The target is a DUF309 domain-containing protein from Nautiliaceae, possibly a single domain of it: MNEFEKYKQYIINGQYFEAHEVLEEVWQELRKTDDEIQWAYKGLINAAVAMELKKRKRKEEVYKMVWGNFEKYRKFYELSEEIKKTAEFAEKYKPF

The starting binder is a 124-residue nanobody: QVQLVESGGGLVQAGGSLKVSCAASGRTISTYDMAWFRQAPGKEREFVSGIDDDGSTKYADSVKGRFTISRDNTKNTVSLQMDSLKPEDTAVYYCAAGWGGLEALPYEDAIFYWGQGTQVTVSS

Backbone model:
């Protein structure tokens, strides 16, 4: 199971912290490069963080800000069909 | 799991300088947004300064121009250089780590990990 499949499975299970971690492991190496795909990973990571903040009953204004980072990187989700579908999946779990 | 340990606190005269540091262990901090908060006796903990994973910084108005936050991802540390210190800066200074970007960092709700704090006392 690749990292995007793991990410989606963790989100289905309500394990949003684990969802962000699986992408973060890949992103740590990508950010050492000039590859624009790194920004798509950062966006998807922030979607999972926003979900986790709501689960932890943090203030809505805060997890809305974090979700805003997912929106900020939206143009990068077109870099692959798999990422595009993963972002569409994450959108269904928007925490507000 | 990230553990944050502050150091470098102490007693300093007004107008003086002090540098506090935060060493992280367990994971590299390169992916985290890092912040300093402080809490004076009888007051709520307040945001002091933050630095995101890209190195962009933010400061509370009360410390702008006097304090400088920096990070060293190779040493897994974040530091706060405090210049022109005032008695009002007396507080326990906490290192904090989270996600959500520079705009969310001033809110404790975005913080996942806290250090134990280090005491800074500024005498007149």
């Amino acid at each position: 199971m690749n990292e995007f499949e793991k990410y989606k499975q963790y989100i289905i299970n309500g394990q949003y912290f684990e969802a962000h971690e699986v992408l973060e492991e890949v992103w740590q190496e990508l950010r050492k490069t000039d590859d624009e795909i790194q920004w798509a990973y950062k966006g998807l990571i922030n979607a999972a963080v926003a979900m986790e903040l709501k689960k932890r009953k943090r203030k809505e204004e805060v997890y809305k800000m974090v979700w805003g980072n997912f929106e900020k990187y939206r143009k990068f989700y077109e870099l692959s069909e798999e990422i595009k579908k993963t972002a569409e999946f994450a959108e269904k779990y928007k925490p507000f | 799991q990230v553990q944050l340990v502050e150091s470098g606190g102490g007693l300093v005269q007004a107008g003086g300088s002090l540098k506090v540091s935060c060493a992280a262990s367990g994971r590299t901090i390169s992916t985290y947004d890092m912040a300093w908060f402080r809490q004076a006796p009888g007051k709520e903990r307040e945001f002091v300064s933050g630095i995101d994973d890209d190195g962009s910084t933010k400061y509370a108005d009360s410390v702008k121009g006097r304090f400088t936050i920096s990070r060293d991802n190779t040493k897994n540390t974040v530091s706060l250089q405090m210049d022109s210190l005032k008695p009002e800066d007396t507080a326990v200074y906490y290192c904090a780590a989270g996600w959500g970007g520079l705009e969310a960092l001033p809110y404790e709700d975005a913080i996942f990990y806290w250090g134990q704090g280090t005491q800074v006392t500024v005498s007149s």

The site is mostly helical. On the target, acidic E21 and E24 and basic R31 and K42 face the nanobody's CDR1 and CDR2. CDR3 meets the target's nonpolar F17, V49, L53, V62 and M65, along with a loop carrying R58 and K59. Residues are numbered sequentially along each chain, not by an antibody scheme, and all mutations are in the nanobody.

Every structure here is modelled, and each mutation's effect is deduced from computation rather than measured.

## Mutant 1: F112L

F112L, in CDR3, sharply decreases predicted affinity. The phenylalanine rests against the target's F17, E52, L53 and R56, whereas leucine only grazes L53 and R56. Binder A104 also loses its packing with target M65. Leucine is hydrophobic too, but it appears to lack the reach and flat face this patch calls for.

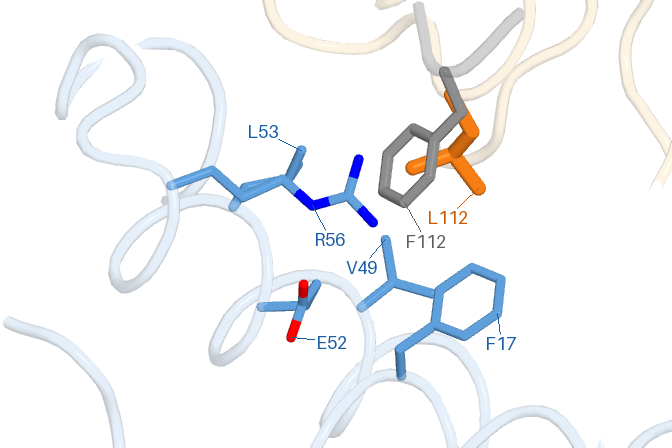
F112L beside target F17, V49, E52, L53 and R56, with the old side chain in gray, the new one in orange and the target's residues in blue. Here and below, any dashes link polar atoms that lie close in one sampled model; the discussion ignores those that don't recur across predictions.

## Mutant 2: D109W

With D109W, also in CDR3, the mutant comes out far behind in the prediction. The aspartate lies against target R58, K59 and V62 and hydrogen-bonds to the backbone of K59, while its own backbone bonds to R58. A small acid suits such a basic loop. The tryptophan mutant cannot be placed reliably, so a poor fit of the bulky ring is only a guess.

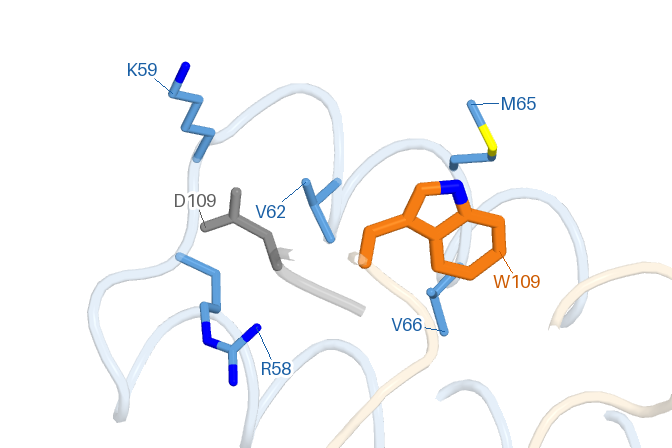
D109W with target R58, K59, V62, M65 and V66.

## Mutant 3: D53G

Predicted affinity decreases with D53G in CDR2. The aspartate packs against target R31 and forms salt bridges with R31 and K42. Glycine keeps only the backbone hydrogen bond to R31, and binder A104 slips off target M65. The missing charge pairing is the likeliest cost.

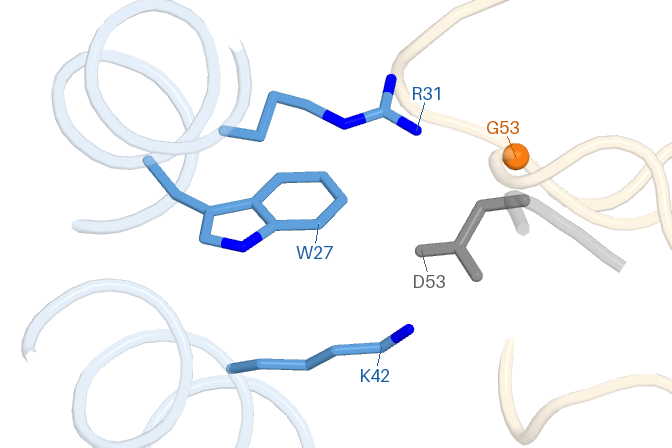
D53G with target W27, R31 and K42.

## Mutant 4: F112D

F112D brings a large decrease in predicted affinity. No trustworthy pose emerges, so the aspartate's contacts are unknown. Chemically, it puts a short, charged group where a ring covered target F17 and L53, and close to the target's acidic E52, which is probably unfavorable.

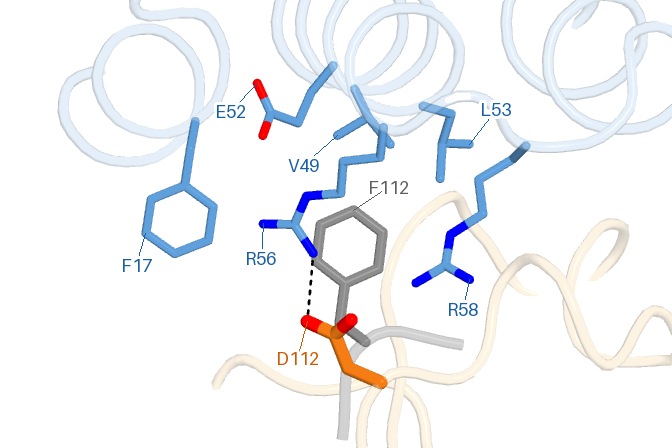
F112D with target F17, V49, E52, L53, R56 and R58.

## Mutant 5: T31D

The CDR1 mutation T31D comes out behind in the prediction. Threonine donates a hydrogen bond to target E24 and nestles against E24, W27 and Q28. Aspartate still touches E24, but now brings a like charge close to it. Both D31 and binder S30 gain hydrogen bonds to target Q28, while the packing on W27 and the binder A104 contact with target M65 disappear. The new bonds apparently cannot offset the repulsion and lost contacts.

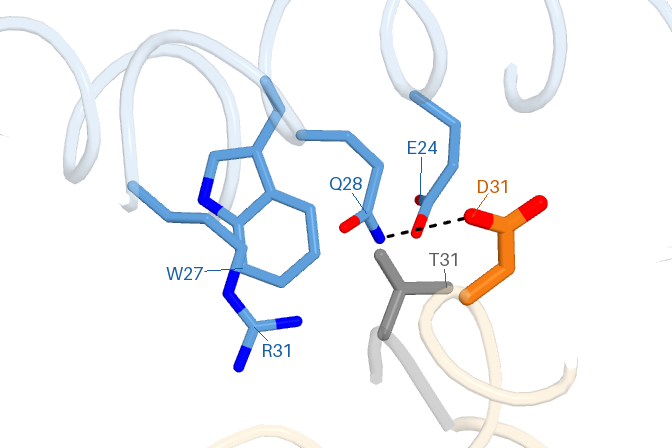
T31D with target E24, W27, Q28 and R31.

## Mutant 6: G100M

G100M, in CDR3, lowers predicted affinity steeply. The backbone hydrogen bond to target N69 survives, methionine adds packing against target V66, and binder D53 gains contact with target W27. These gains do not explain the result. Glycine may permit a loop shape or close approach that a long side chain hinders.

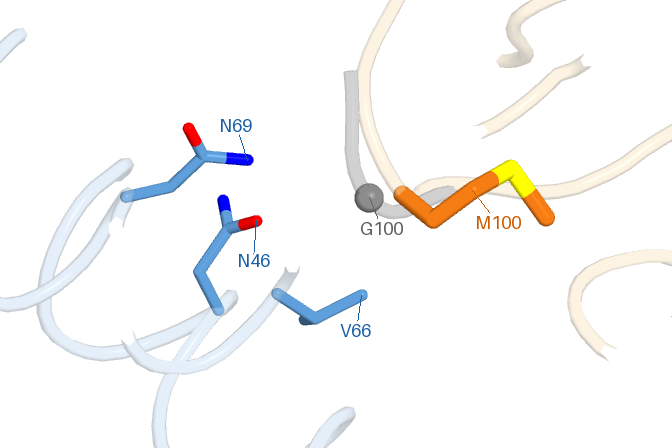
G100M with target N46, V66 and N69.

## Mutant 7: D109Y

D109Y falls far behind the current lead in the prediction. As with tryptophan, the pose is too uncertain to read contacts from. Both aromatic replacements remove the negative charge and add bulk beside target R58 and K59, and either change could be responsible.

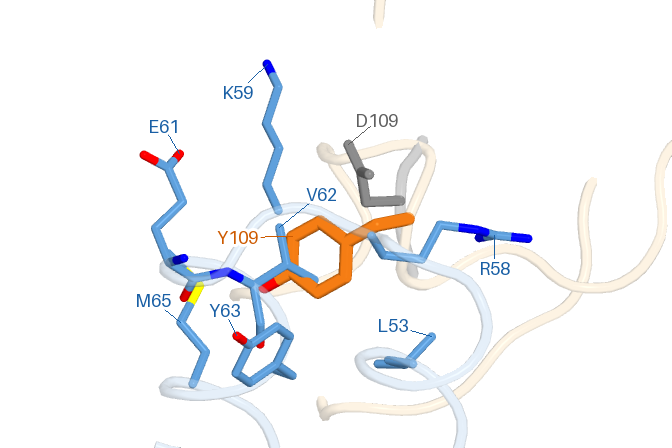
D109Y, overlaid on the earlier design's pose, with target R58, K59, V62 and neighboring residues.

## Mutant 8: R27K

Predicted affinity increases with R27K in CDR1, and this mutant becomes the current lead. Arginine forms salt bridges with target E21 and E24, while lysine pairs with E21 alone. The positive charge facing this acidic patch is preserved, but the contacts do not reveal why lysine is preferred. The mutants that follow all carry K27.

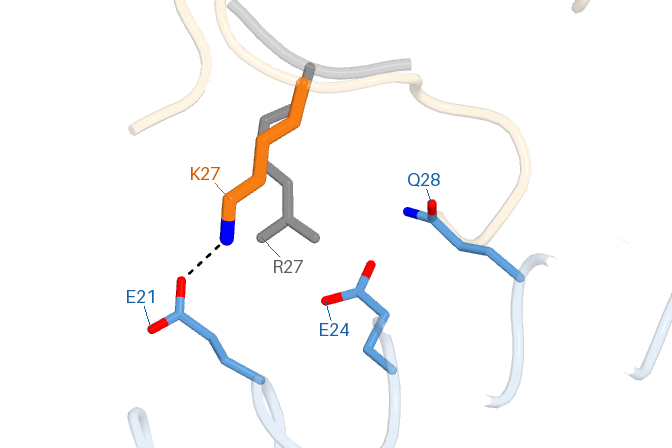
R27K with target E21, E24 and Q28.

## Mutant 9: Y107G/E108Y

The CDR3 pair Y107G/E108Y comes out far behind in the prediction. Tyrosine 107 packs against target V62 and M65, where glycine makes no lasting contact. Position 108 only brushes target R58, whether as glutamate or tyrosine. Binder D109 also loses its bond to the backbone of target K59, and binder F112 loses the contact it makes with target V49 in the current lead. The missing ring at 107 is a natural suspect, but this mutant cannot separate the two mutations.

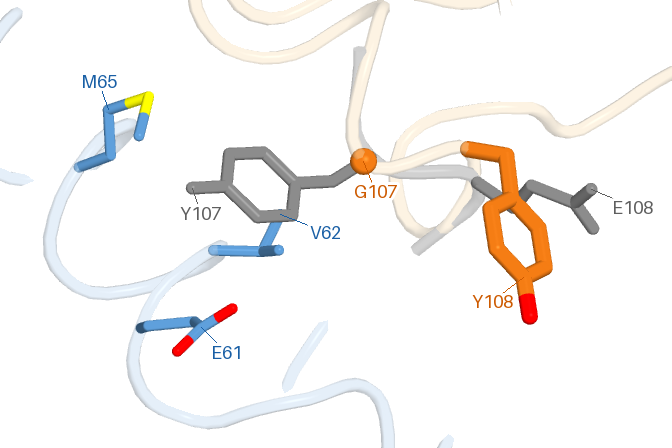
Y107G/E108Y with target E61, V62 and M65.

## Mutant 10: A104Y/D109P

A104Y/D109P, both in CDR3, causes a large decrease in predicted affinity. In the current lead, A104 just grazes target M65, while D109 engages the target's R58 and K59. The mutant has no dependable pose. Proline removes a charge and a backbone hydrogen-bond donor, and tyrosine adds bulk, so neither can be singled out.

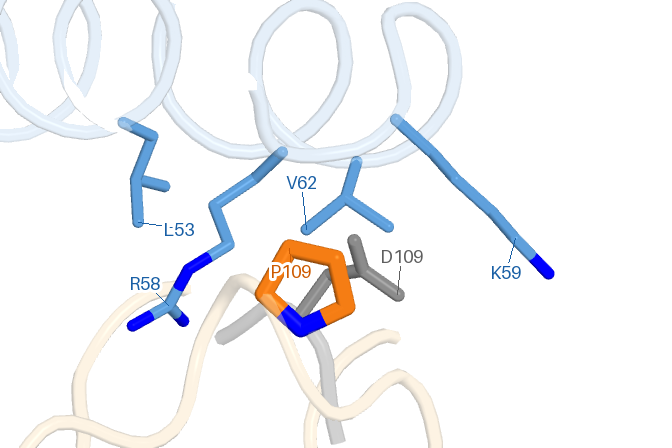
D109P, overlaid on the earlier design's pose, with target L53, R58, K59 and V62.

## Mutant 11: Y107H/A110G

Predicted affinity drops sharply for Y107H/A110G in CDR3. Histidine still packs against target V62 and M65. Position 110 stays at the fringe of target R58 and V62, with glycine also brushing target L53. Such similar contacts leave the drop unexplained. A smaller, more polar ring or a more flexible backbone might contribute.

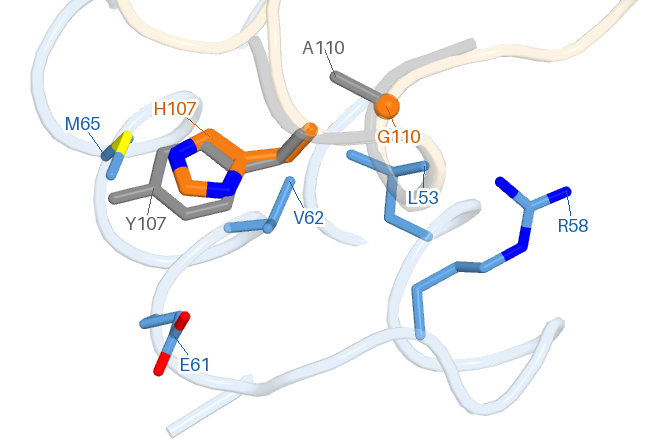
Y107H/A110G with target L53, R58, E61, V62 and M65.

## Mutant 12: F112Y

F112Y leaves the mutant far behind in the prediction. Tyrosine retains packing with target F17, L53 and R56 but loses V49 and E52. The added hydroxyl seems to keep the ring from seating as phenylalanine does, so an aromatic side chain alone is not enough.

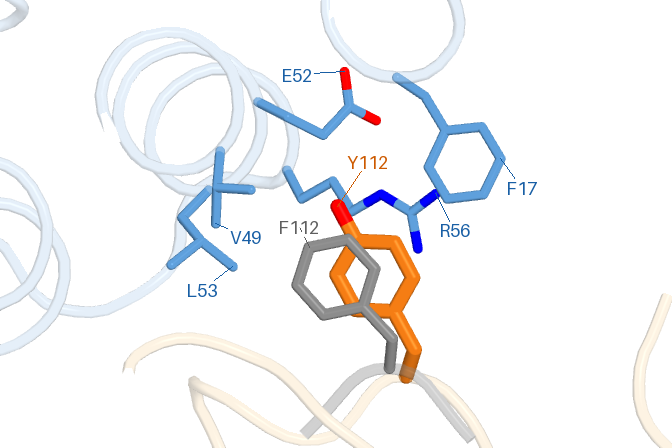
F112Y with target F17, V49, E52, L53 and R56.

## Mutant 13: Y107G

On its own, Y107G greatly decreases predicted affinity. The packing against target V62 and M65 vanishes, and binder W99 shifts from target F17 toward E24, W27 and I45. Removing this tyrosine is thus enough for a large loss without E108Y. Its ring probably both covers a nonpolar patch and helps position CDR3.

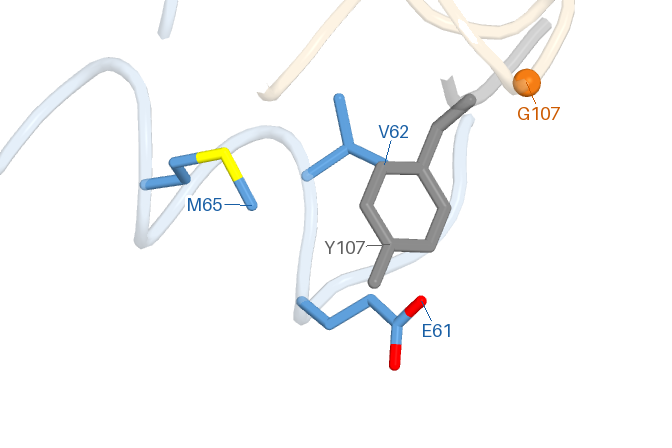
Y107G with target E61, V62 and M65.

## Mutant 14: D53L

For D53L, the decrease in predicted affinity is large. Leucine keeps the backbone bond to target R31 and the packing on target W27 seen in the current lead, but cannot form the salt bridges to R31 and K42. Binder T31 loses its hydrogen bond to target E24 and its packing on W27, and binder F112 leaves target V49. Binder S30 gains a backbone bond to target Q28. Together with D53G, this suggests that position 53 needs its negative charge.

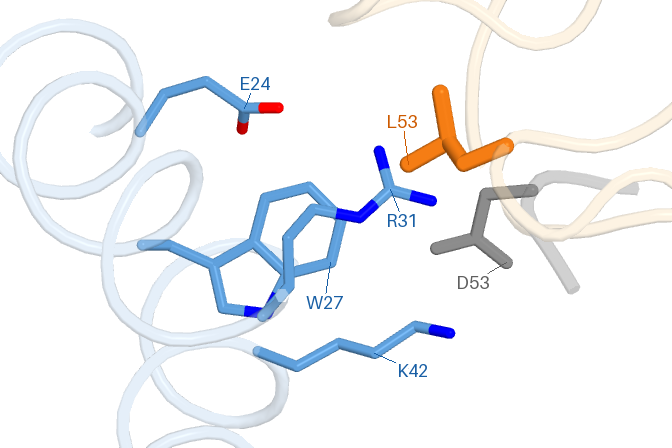
D53L with target E24, W27, R31 and K42.

## Mutant 15: F112I

F112I also comes out far behind in the prediction. Of phenylalanine's partners on the target, isoleucine retains only R56, and binder D54 loses its salt bridge to target K42. With leucine, aspartate, tyrosine and isoleucine all trailing, the patch seems to select for both the shape and the nonpolar character of phenylalanine.

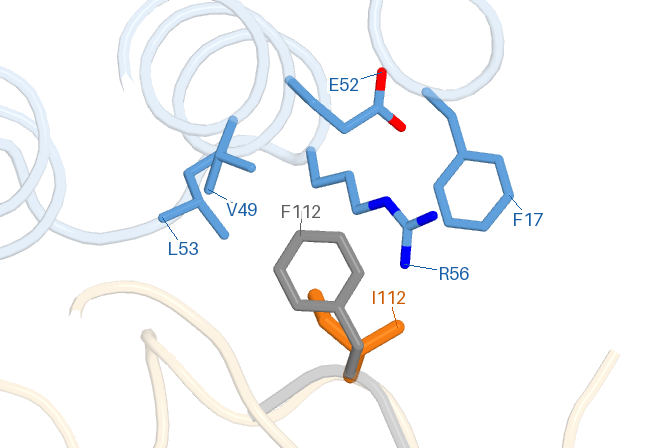
F112I with target F17, V49, E52, L53 and R56.

## Mutant 16: G98S

G98S, in CDR3, comes out ahead in the prediction and joins K27 in the current lead. Neither glycine nor serine makes lasting contact with the target, so the interface offers no direct explanation. Serine may restrict the backbone next to binder W99 and help the loop hold its shape.

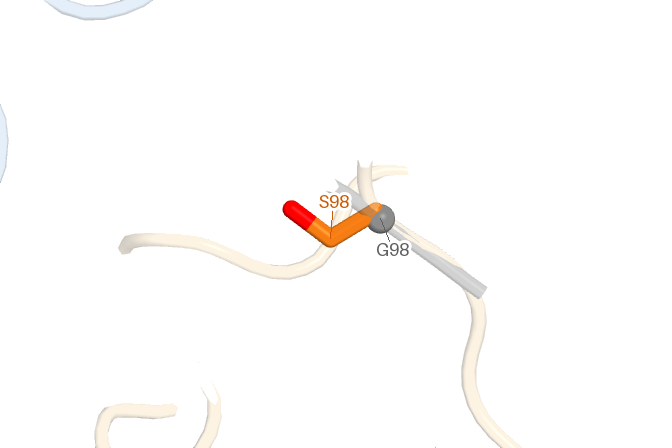
G98S, with no target residue near enough to be drawn.

## Mutant 17: Y32M/D54G

Predicted affinity increases with Y32M/D54G, in CDR1 and CDR2, and both mutations are kept. Position 32 has no persistent target contact before or after. In the current lead, D54 forms salt bridges with target R31 and K42 and packs against W39, whereas glycine only skims R31. Binder W99 trades target V49 for E24, and binder A104 loses its packing on target M65.

The contacts do not account for the gain, and neither mutation can take the credit alone. Binder D53 still pairs with R31 and K42, which may make the neighboring acid dispensable.

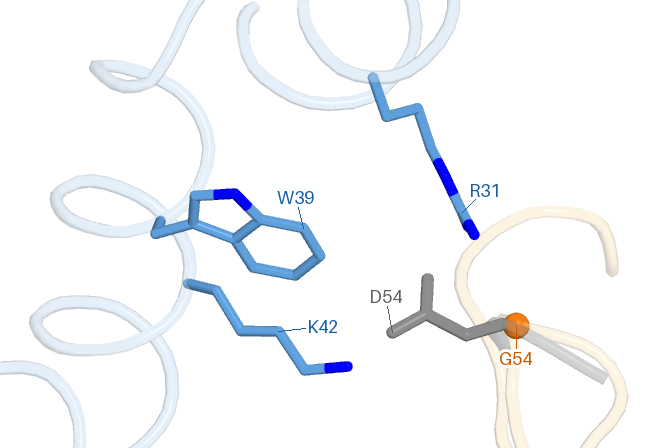
D54G with target R31, W39 and K42.

## What the target favors

The best design overall carries R27K/Y32M/D54G/G98S. It comes out far ahead of the starting nanobody in the prediction, with a confidently modelled interface.

Final sequence: QVQLVESGGGLVQAGGSLKVSCAASGKTISTMDMAWFRQAPGKEREFVSGIDDGGSTKYADSVKGRFTISRDNTKNTVSLQMDSLKPEDTAVYYCAASWGGLEALPYEDAIFYWGQGTQVTVSS

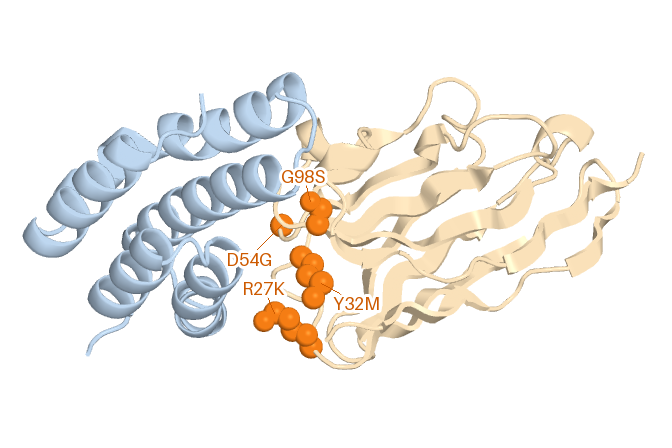
The final complex, with the target in pale blue, the binder in pale orange and the side chains that differ from the start as orange spheres.

In CDR3, the predictions favor phenylalanine at 112 against target F17, V49, E52, L53 and R56, and tyrosine at 107 over target V62 and M65. They also favor a compact aspartate at 109 beside target R58 and K59, and glycine at 100, whose backbone bonds to target N69. Binder W99 packs against target F17, H20 and E24, and the backbone of binder I111 bonds to target R58, though neither position is varied here.

In CDR1 and CDR2, the predictions favor matching charges and hydrogen bonds. Lysine at 27 faces the target's acidic patch, pairing with E24 in the final model. Threonine at 31 offers target E24 a neutral hydrogen-bond donor, and aspartate at 53 pairs with target R31 and K42.

The changes to avoid, by these predictions, are replacing F112 even with a close relative, removing the ring at 107, adding bulk at 100 or 109, placing an acid at 31 and neutralizing 53. The predicted gains come instead from a conservative swap at 27, serine at 98 away from direct contact, and methionine at 32 together with glycine at 54, all of which leave the central contacts largely in place.